# Designing a minibinder for a DNA repair methyltransferase

The target is methylated-DNA--protein-cysteine methyltransferase from Armatimonas.

Target sequence: MIYAETFETRFGVMTVAVDDDGAVVSLDFSESAPEGSTLDPLKTRQAKRQIQEFCDGERTVFELPLAPEGTEFQKLVWAEVAKIPYGQTRTYGQIAAAVGNKDAARAVGAASGANPIPLIVPCHRVIAADGGLGGFAYGTGVKSRLLAFESEQPSLF

Starting binder sequence: SLTREELIQAAIDAAALMTDEQWDKAMARYDRVVEEMQAKYGFGGVSGNERPAAMAQTIYDVYLEELAKERQQ

Backbone model:
Amino acid sequence: MIYAETFETRFGVMTVAVDDDGAVVSLDFSESAPEGSTLDPLKTRQAKRQIQEFCDGERTVFELPLAPEGTEFQKLVWAEVAKIPYGQTRTYGQIAAAVGNKDAARAVGAASGANPIPLIVPCHRVIAADGGLGGFAYGTGVKSRLLAFESEQPSLF
Amino acid sequence: SLTREELIQAAIDAAALMTDEQWDKAMARYDRVVEEMQAKYGFGGVSGNERPAAMAQTIYDVYLEELAKERQQ
Repeated sequence: MIYAETFETRFGVMTVAVDDDGAVVSLDFSESAPEGSTLDPLKTRQAKRQIQEFCDGERTVFELPLAPEGTEFQKLVWAEVAKIPYGQTRTYGQIAAAVGNKDAARAVGAASGANPIPLIVPCHRVIAADGGLGGFAYGTGVKSRLLAFESEQPSLF
Repeated sequence: SLTREELIQAAIDAAALMTDEQWDKAMARYDRVVEEMQAKYGFGGVSGNERPAAMAQTIYDVYLEELAKERQQ
């Protein structure tokens, strides 16, 4: 069973979906919920709270189990992307090297665009080698807002 | 026709074969697709679940266009 909840954030409306175990299966920057999902605030409470805390500048690390669907390659890419710390970036080439194929930067870009859990798997933190945005599933405008938001938080270290 | 997952994989395979110029073209085109979707449907309009497929479709379309140009040479 998939449980979904729609809520407001400073970045707009978001919908989070979790499975029976509370693992996040998707996050969408819209009112759209997965087909066949149902509302149960007790199931989505932890994910919603952490997303709201992140958007309010009160959280920089998500502590949520994740269960994204995808191919083996996609999951390798998403796992490496998930390691990028708040306020930092990596290039598509750096991610490609980390997953064992330094020549696969554009395939990494496409796999990053298929990320079902943006924000929590922080695909907005992956950029082009020249410092450009590259691309983003919700448009480079949203990506730019997220990067600017993270850069406005003071670095303690 | 391709399933959503087949389309996404086709886009990944296509991206691996694209030049940086072709990739940049695809990303610029996709940004316009997003702007049109937002202007037409808003963020609560036609399903946001379709946005990853729209990006994959854009990548694949650009790949096919470039392949067609090569066949004419």

All structures and binding effects here are computed, and none has been tested experimentally.

## D31L and V34Q

Do D31L and V34Q together hurt binding? Yes, predicted binding falls sharply. In the starting binder's second helix, D31 hydrogen-bonds to target T140, while V34 rests against target Y138 and G139. Leucine's side chain cannot hydrogen-bond, and glutamine makes a nonpolar contact polar. Either could be responsible, but the variant cannot be placed reliably on the target. The starting design remains the baseline.

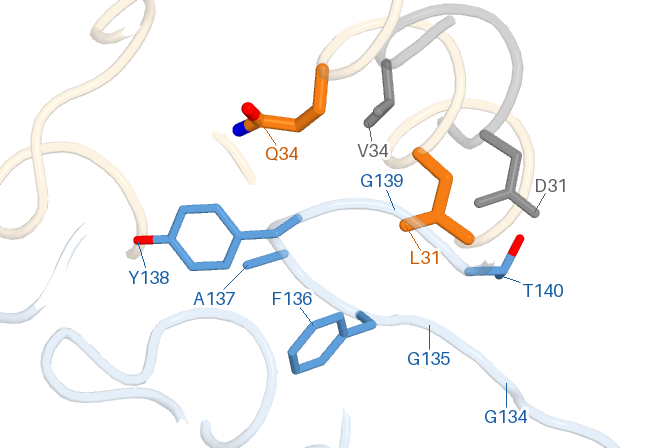
D31L and V34Q beside target Y138, G139 and T140, with old side chains gray, new ones orange and target residues blue. These views use one predicted model apiece and draw its polar contacts as dashes; the text goes by what most predictions agree on, which may be fewer bonds.

## A15Y and V34L

What do A15Y and V34L do to binding? They severely impair it in the prediction. Binder A15, in the first helix, sits against target R106, and V34 meets target Y138 and G139. Both replacements are larger, so crowding is plausible, though there is no dependable bound structure to check. Neither is kept.

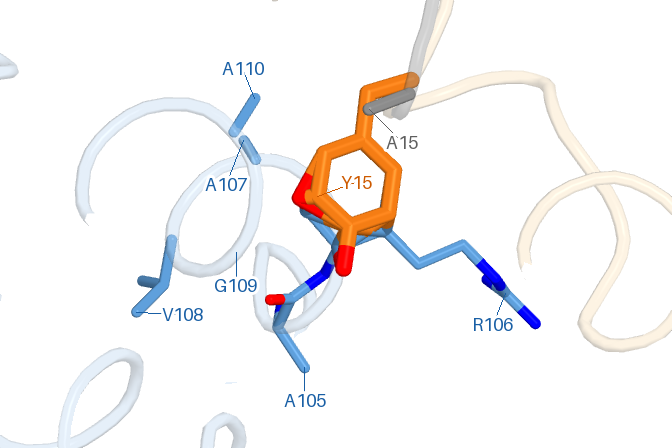
A15Y beside target residues A105 through A110.

## T19W and D31Q

Does the T19W and D31Q design bind less well than the baseline? Yes, it is predicted to bind far less well. Binder loop residue T19 only grazes target R106, whereas D31 hydrogen-bonds to target T140. A bulky tryptophan or the loss of aspartate's short, charged side chain could disturb the fit. The variant's placement is too uncertain to tell, and both are dropped.

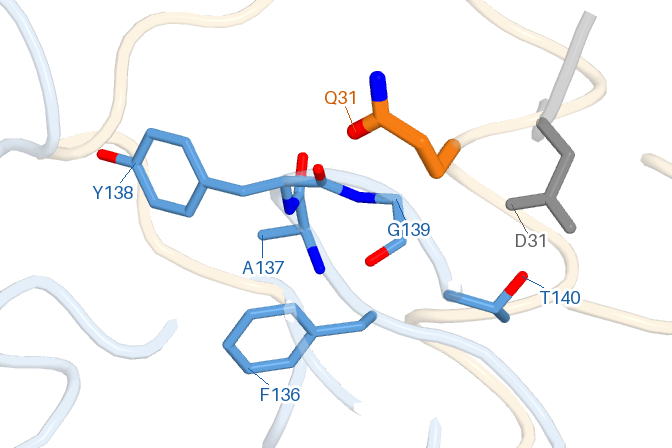
D31Q overlaid on the earlier design's pose, near target F136 through T140.

## D20E

Does binding survive D20E intact? Yes, predicted binding is about the same. D20, in the binder's second helix, forms a salt bridge with target R106. The longer glutamate keeps the charge but hardly contacts that arginine, suggesting that the bridge is not essential. The baseline keeps D20.

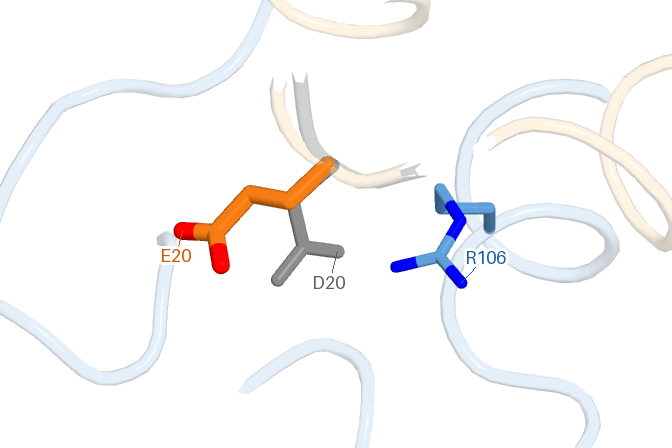
D20E beside target R106.

## R4Y and M55F

Is it true that R4Y and M55F make a weaker binder? No, they make a much stronger predicted one. In the binder's first helix, R4 has no lasting target contact, but Y4 leans on target E69. In the third helix, M55 touches target G113, while F55 also covers A110 and A114. These small target residues plausibly leave room for a flat ring.

Binder I8 also gains contact with target T71 and Q74, although binder E5 comes near the like-charged target E69. The credit cannot be divided between the substitutions, and both enter the baseline.

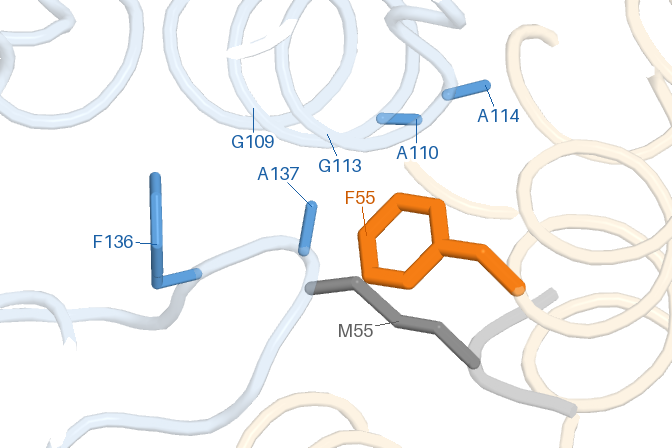
M55F among target A110, G113, A114, F136 and A137.

## A15G

Does A15G hurt binding? Yes, predicted binding weakens. Binder A15 nestles against target R106, while glycine only brushes R106 and A107. Binder Y4 and I8 also lose their respective contacts with target E69 and T71. Removing the methyl group probably costs both packing and helix stability, so alanine stays.

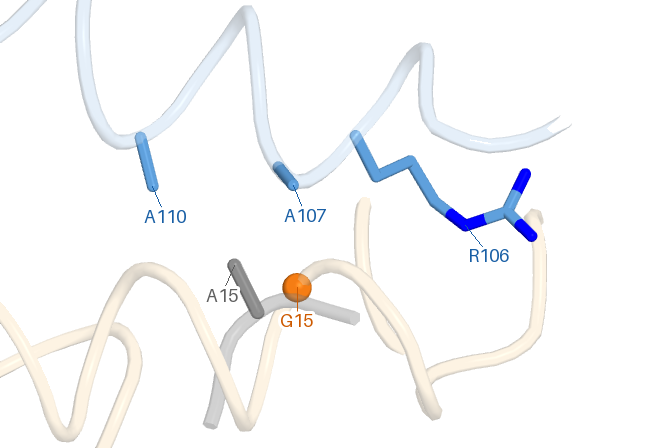
A15G near target R106, A107 and A110.

## M18E

How does binding fare with M18E? It is predicted to suffer badly. This binder loop residue hydrogen-bonds to target R106 through its backbone both before and after, and the new charge gains no salt bridge. The binder's first helix gains a contact with target Q74 but loses others with E69, T71 and A107. Methionine may help hold that helix in position, though the local contacts do not explain the drop. M18 stays.

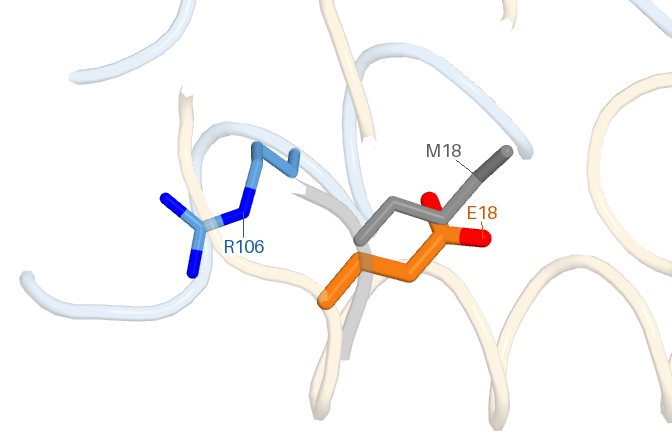
M18E beside target R106.

## I12M and F55H

Does the I12M and F55H design bind less well than the baseline? Yes, its predicted binding is weaker. In the binder's first helix, position 12 keeps target F73, A110 and A111 but trades A107 for Q74. Binder H55 keeps target A110 and G113 but loses A114. A more flexible chain and a smaller, more polar ring may suit this largely nonpolar surface less well, but their effects are not separated. Neither is carried forward.

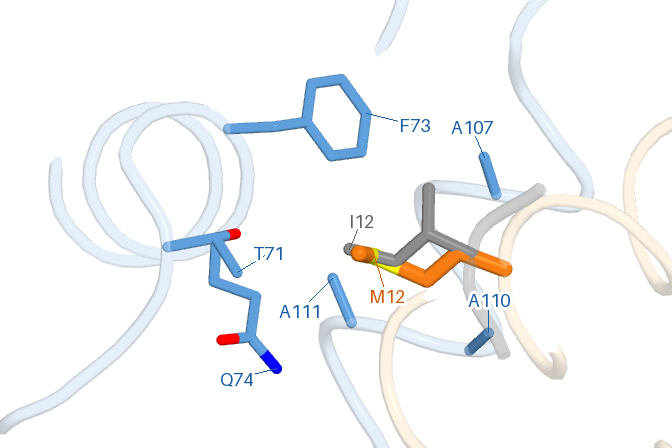
I12M among target F73, Q74, A107, A110 and A111.

## Y41N and A53E

Does binding come through Y41N and A53E intact? No, it weakens greatly in the prediction. Y41, in the binder's second helix, skims target E31 and S32, and asparagine loses even that. Position 53, in the third helix, has no consistent target contact either way. Such marginal contacts explain little, so the cause may lie in the binder's own fold. The baseline is unchanged.

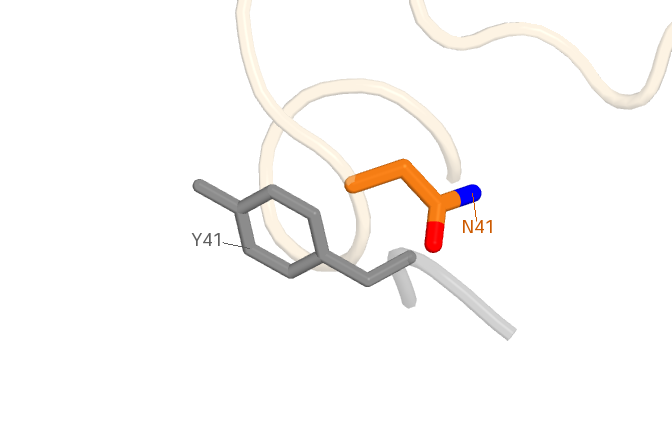
Y41N, with the old binder overlaid on the new pose and no target residue near enough to draw.

## F43P and A68E

Is it true that F43P and A68E weaken the binder? No, predicted binding improves. Binder loop position 43 exchanges a faint contact with target S30 for one with E31, and position 68, in the third helix, stays off the target. The contacts do not explain the gain, though proline might stiffen the loop and glutamate might suit an exposed helix surface. Both join the baseline.

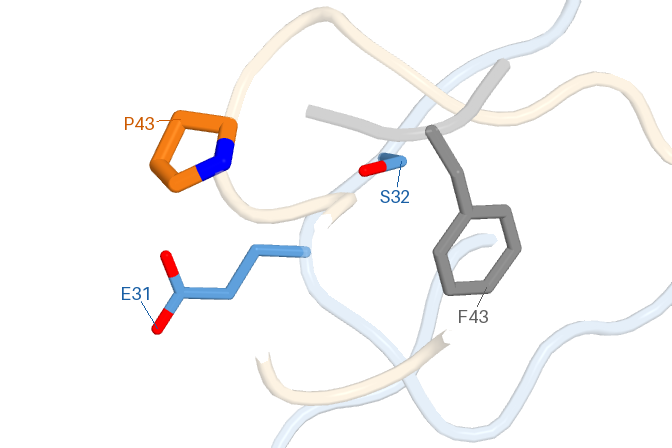
F43P near target E31 and S32, with the old binder overlaid on the new pose.

## M18F and I59P

Are M18F and I59P an improvement or a regression? Together they are a large predicted regression. In this baseline, binder M18 lightly touches target R106, and I59 rests on target A110. Proline lacks the backbone hydrogen needed within a helix, so disruption of the third helix is a reasonable suspect. However, no trustworthy bound arrangement emerges, and phenylalanine may contribute too. Both are discarded.

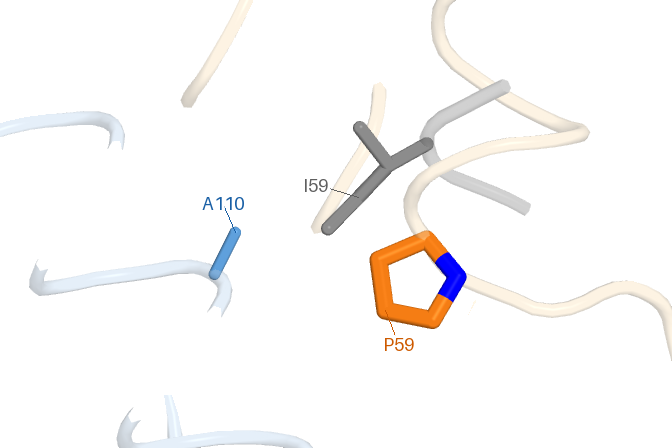
I59P overlaid on the earlier design's pose, beside target A110.

## Y4L

Does Y4L hurt binding? Yes, predicted binding drops steeply. Binder Y4 lies against target E69, but leucine finds no stable partner. Binder N49 also loses its hydrogen bond to E69, and binder I8 and P52 part from target T71 and P116, respectively. New hydrogen bonding between binder D31 and target T140 apparently cannot compensate. Hydrophobicity alone seems insufficient here, and Y4 stays.

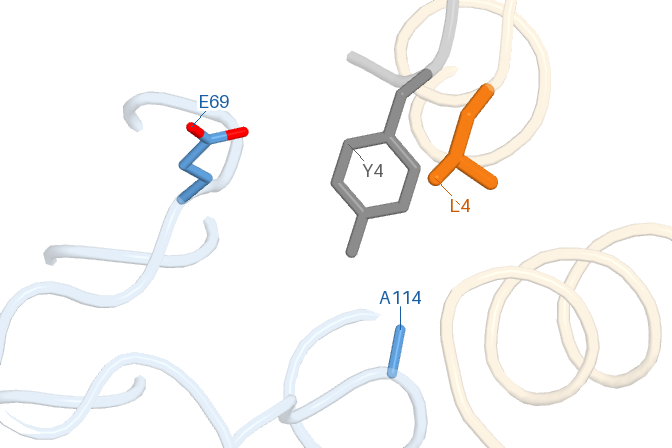
Y4L near target E69 and A114.

## P43M

What does P43M do to binding? It leaves predicted binding essentially unchanged. Binder P43 just grazes target E31, whereas methionine presses against target S30 and E31 and makes backbone-to-backbone hydrogen bonds with E31 and S32. The added contacts bring no clear benefit, perhaps because a looser loop offsets them. The baseline keeps proline.

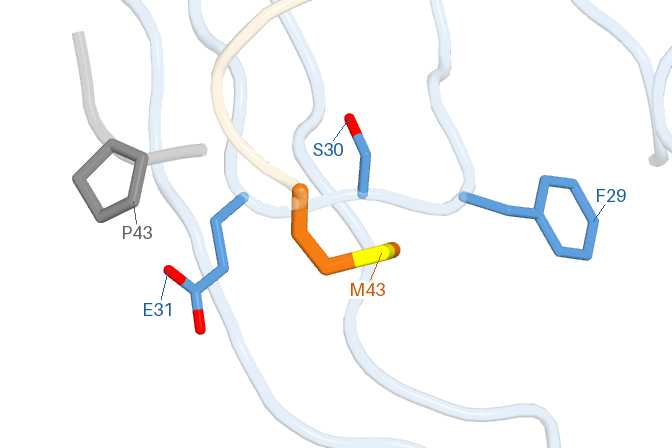
P43M near target F29, S30 and E31, with the old binder overlaid on the new pose.

## Y4E

Does the Y4E design bind less well than the baseline? Yes, it is expected to bind much less well. Glutamate loses tyrosine's contact with target E69, the hydrogen bond from binder N49 to E69 disappears, and binder I8 leaves target T71 and Q74. Charge repulsion could contribute, but neutral leucine also fares poorly, making the missing ring the simpler explanation. Y4 is retained.

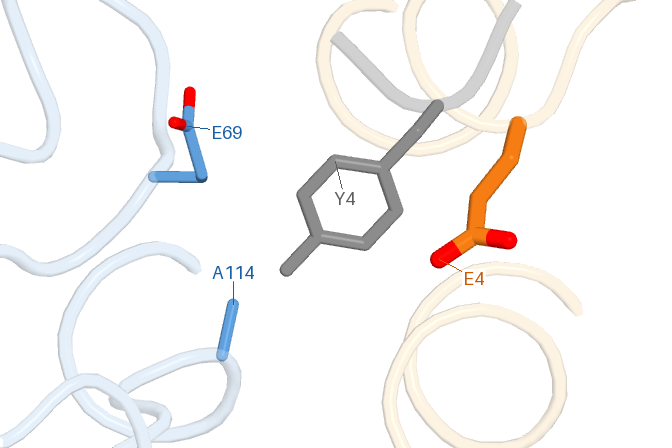
Y4E near target E69 and A114.

## Y4N

Does binding survive Y4N intact? No, modelled binding is far weaker. Asparagine makes no sustained target contact, and binder N49 and I8 lose the same partners as with glutamate. Nonpolar, charged and neutral polar replacements all fall short, suggesting that tyrosine's size and aromatic face matter in this baseline, which stays as it is.

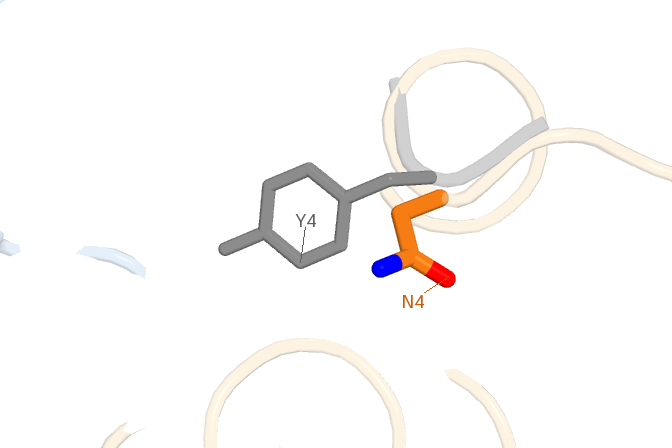
Y4N, with the old binder overlaid on the new pose and no target residue within drawing distance.

## P52R

Is it true that P52R makes a weaker binder? No, predicted binding becomes far stronger. P52, in the binder's third helix, contacts target A114 and P116. Arginine preserves that packing while adding a salt bridge to target D28 and a hydrogen bond to target Y138. Its hydrocarbon stem appears to fill proline's role while its charged tip reaches new partners.

Binder D31 also regains a hydrogen bond to target T140, although binder Y4 leaves target E69 and binder I8 leaves target T71 and Q74. P52R is kept.

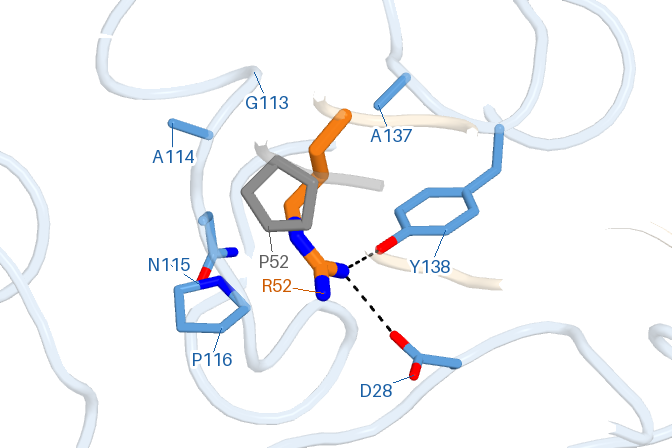
P52R among target D28, A114, P116 and Y138.

## The resulting design

The best design combines R4Y, F43P, P52R, M55F and A68E. It has a confidently modelled interface and is predicted to bind far better than the start.

Final binder sequence: SLTYEELIQAAIDAAALMTDEQWDKAMARYDRVVEEMQAKYGPGGVSGNERRAAFAQTIYDVYLEELEKERQQ

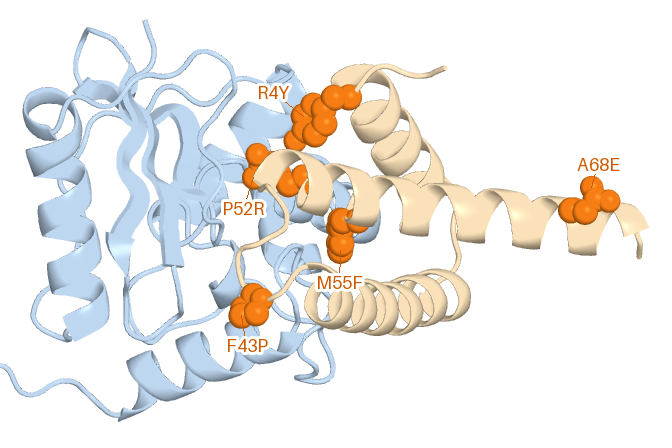
The final complex, with the target pale blue, the binder pale orange and the substituted side chains as orange spheres.

## What this target wants from a binder

The predictions favor nonpolar side chains against the target's alanine- and glycine-rich helix from R106 to A114. Binder I8, I12, A15, W23, F55 and I59 cover it, with F55 ending up against target G113, F136 and A137. Alanine suits position 15 better than glycine, while the support for I12 and F55 comes from paired substitutions.

Around that core, the clearest preference is for arginine at binder position 52, reaching target D28 and Y138. Binder M27, Y30, D31 and V34 follow target G134 through T140, mixing nonpolar packing with hydrogen bonds from Y30 and D31. The backbone of binder G44 and V46 holds target S30. Tyrosine is favored at binder position 4, although its replacements are tested only before P52R removes its contact with target E69. Binder position 20 accepts either acidic residue, and position 43 accepts proline or methionine.

The predictions argue against glutamate at binder position 18. Paired substitutions also suggest caution about proline at 59, extra bulk at 15, and replacing D31, V34 or Y41.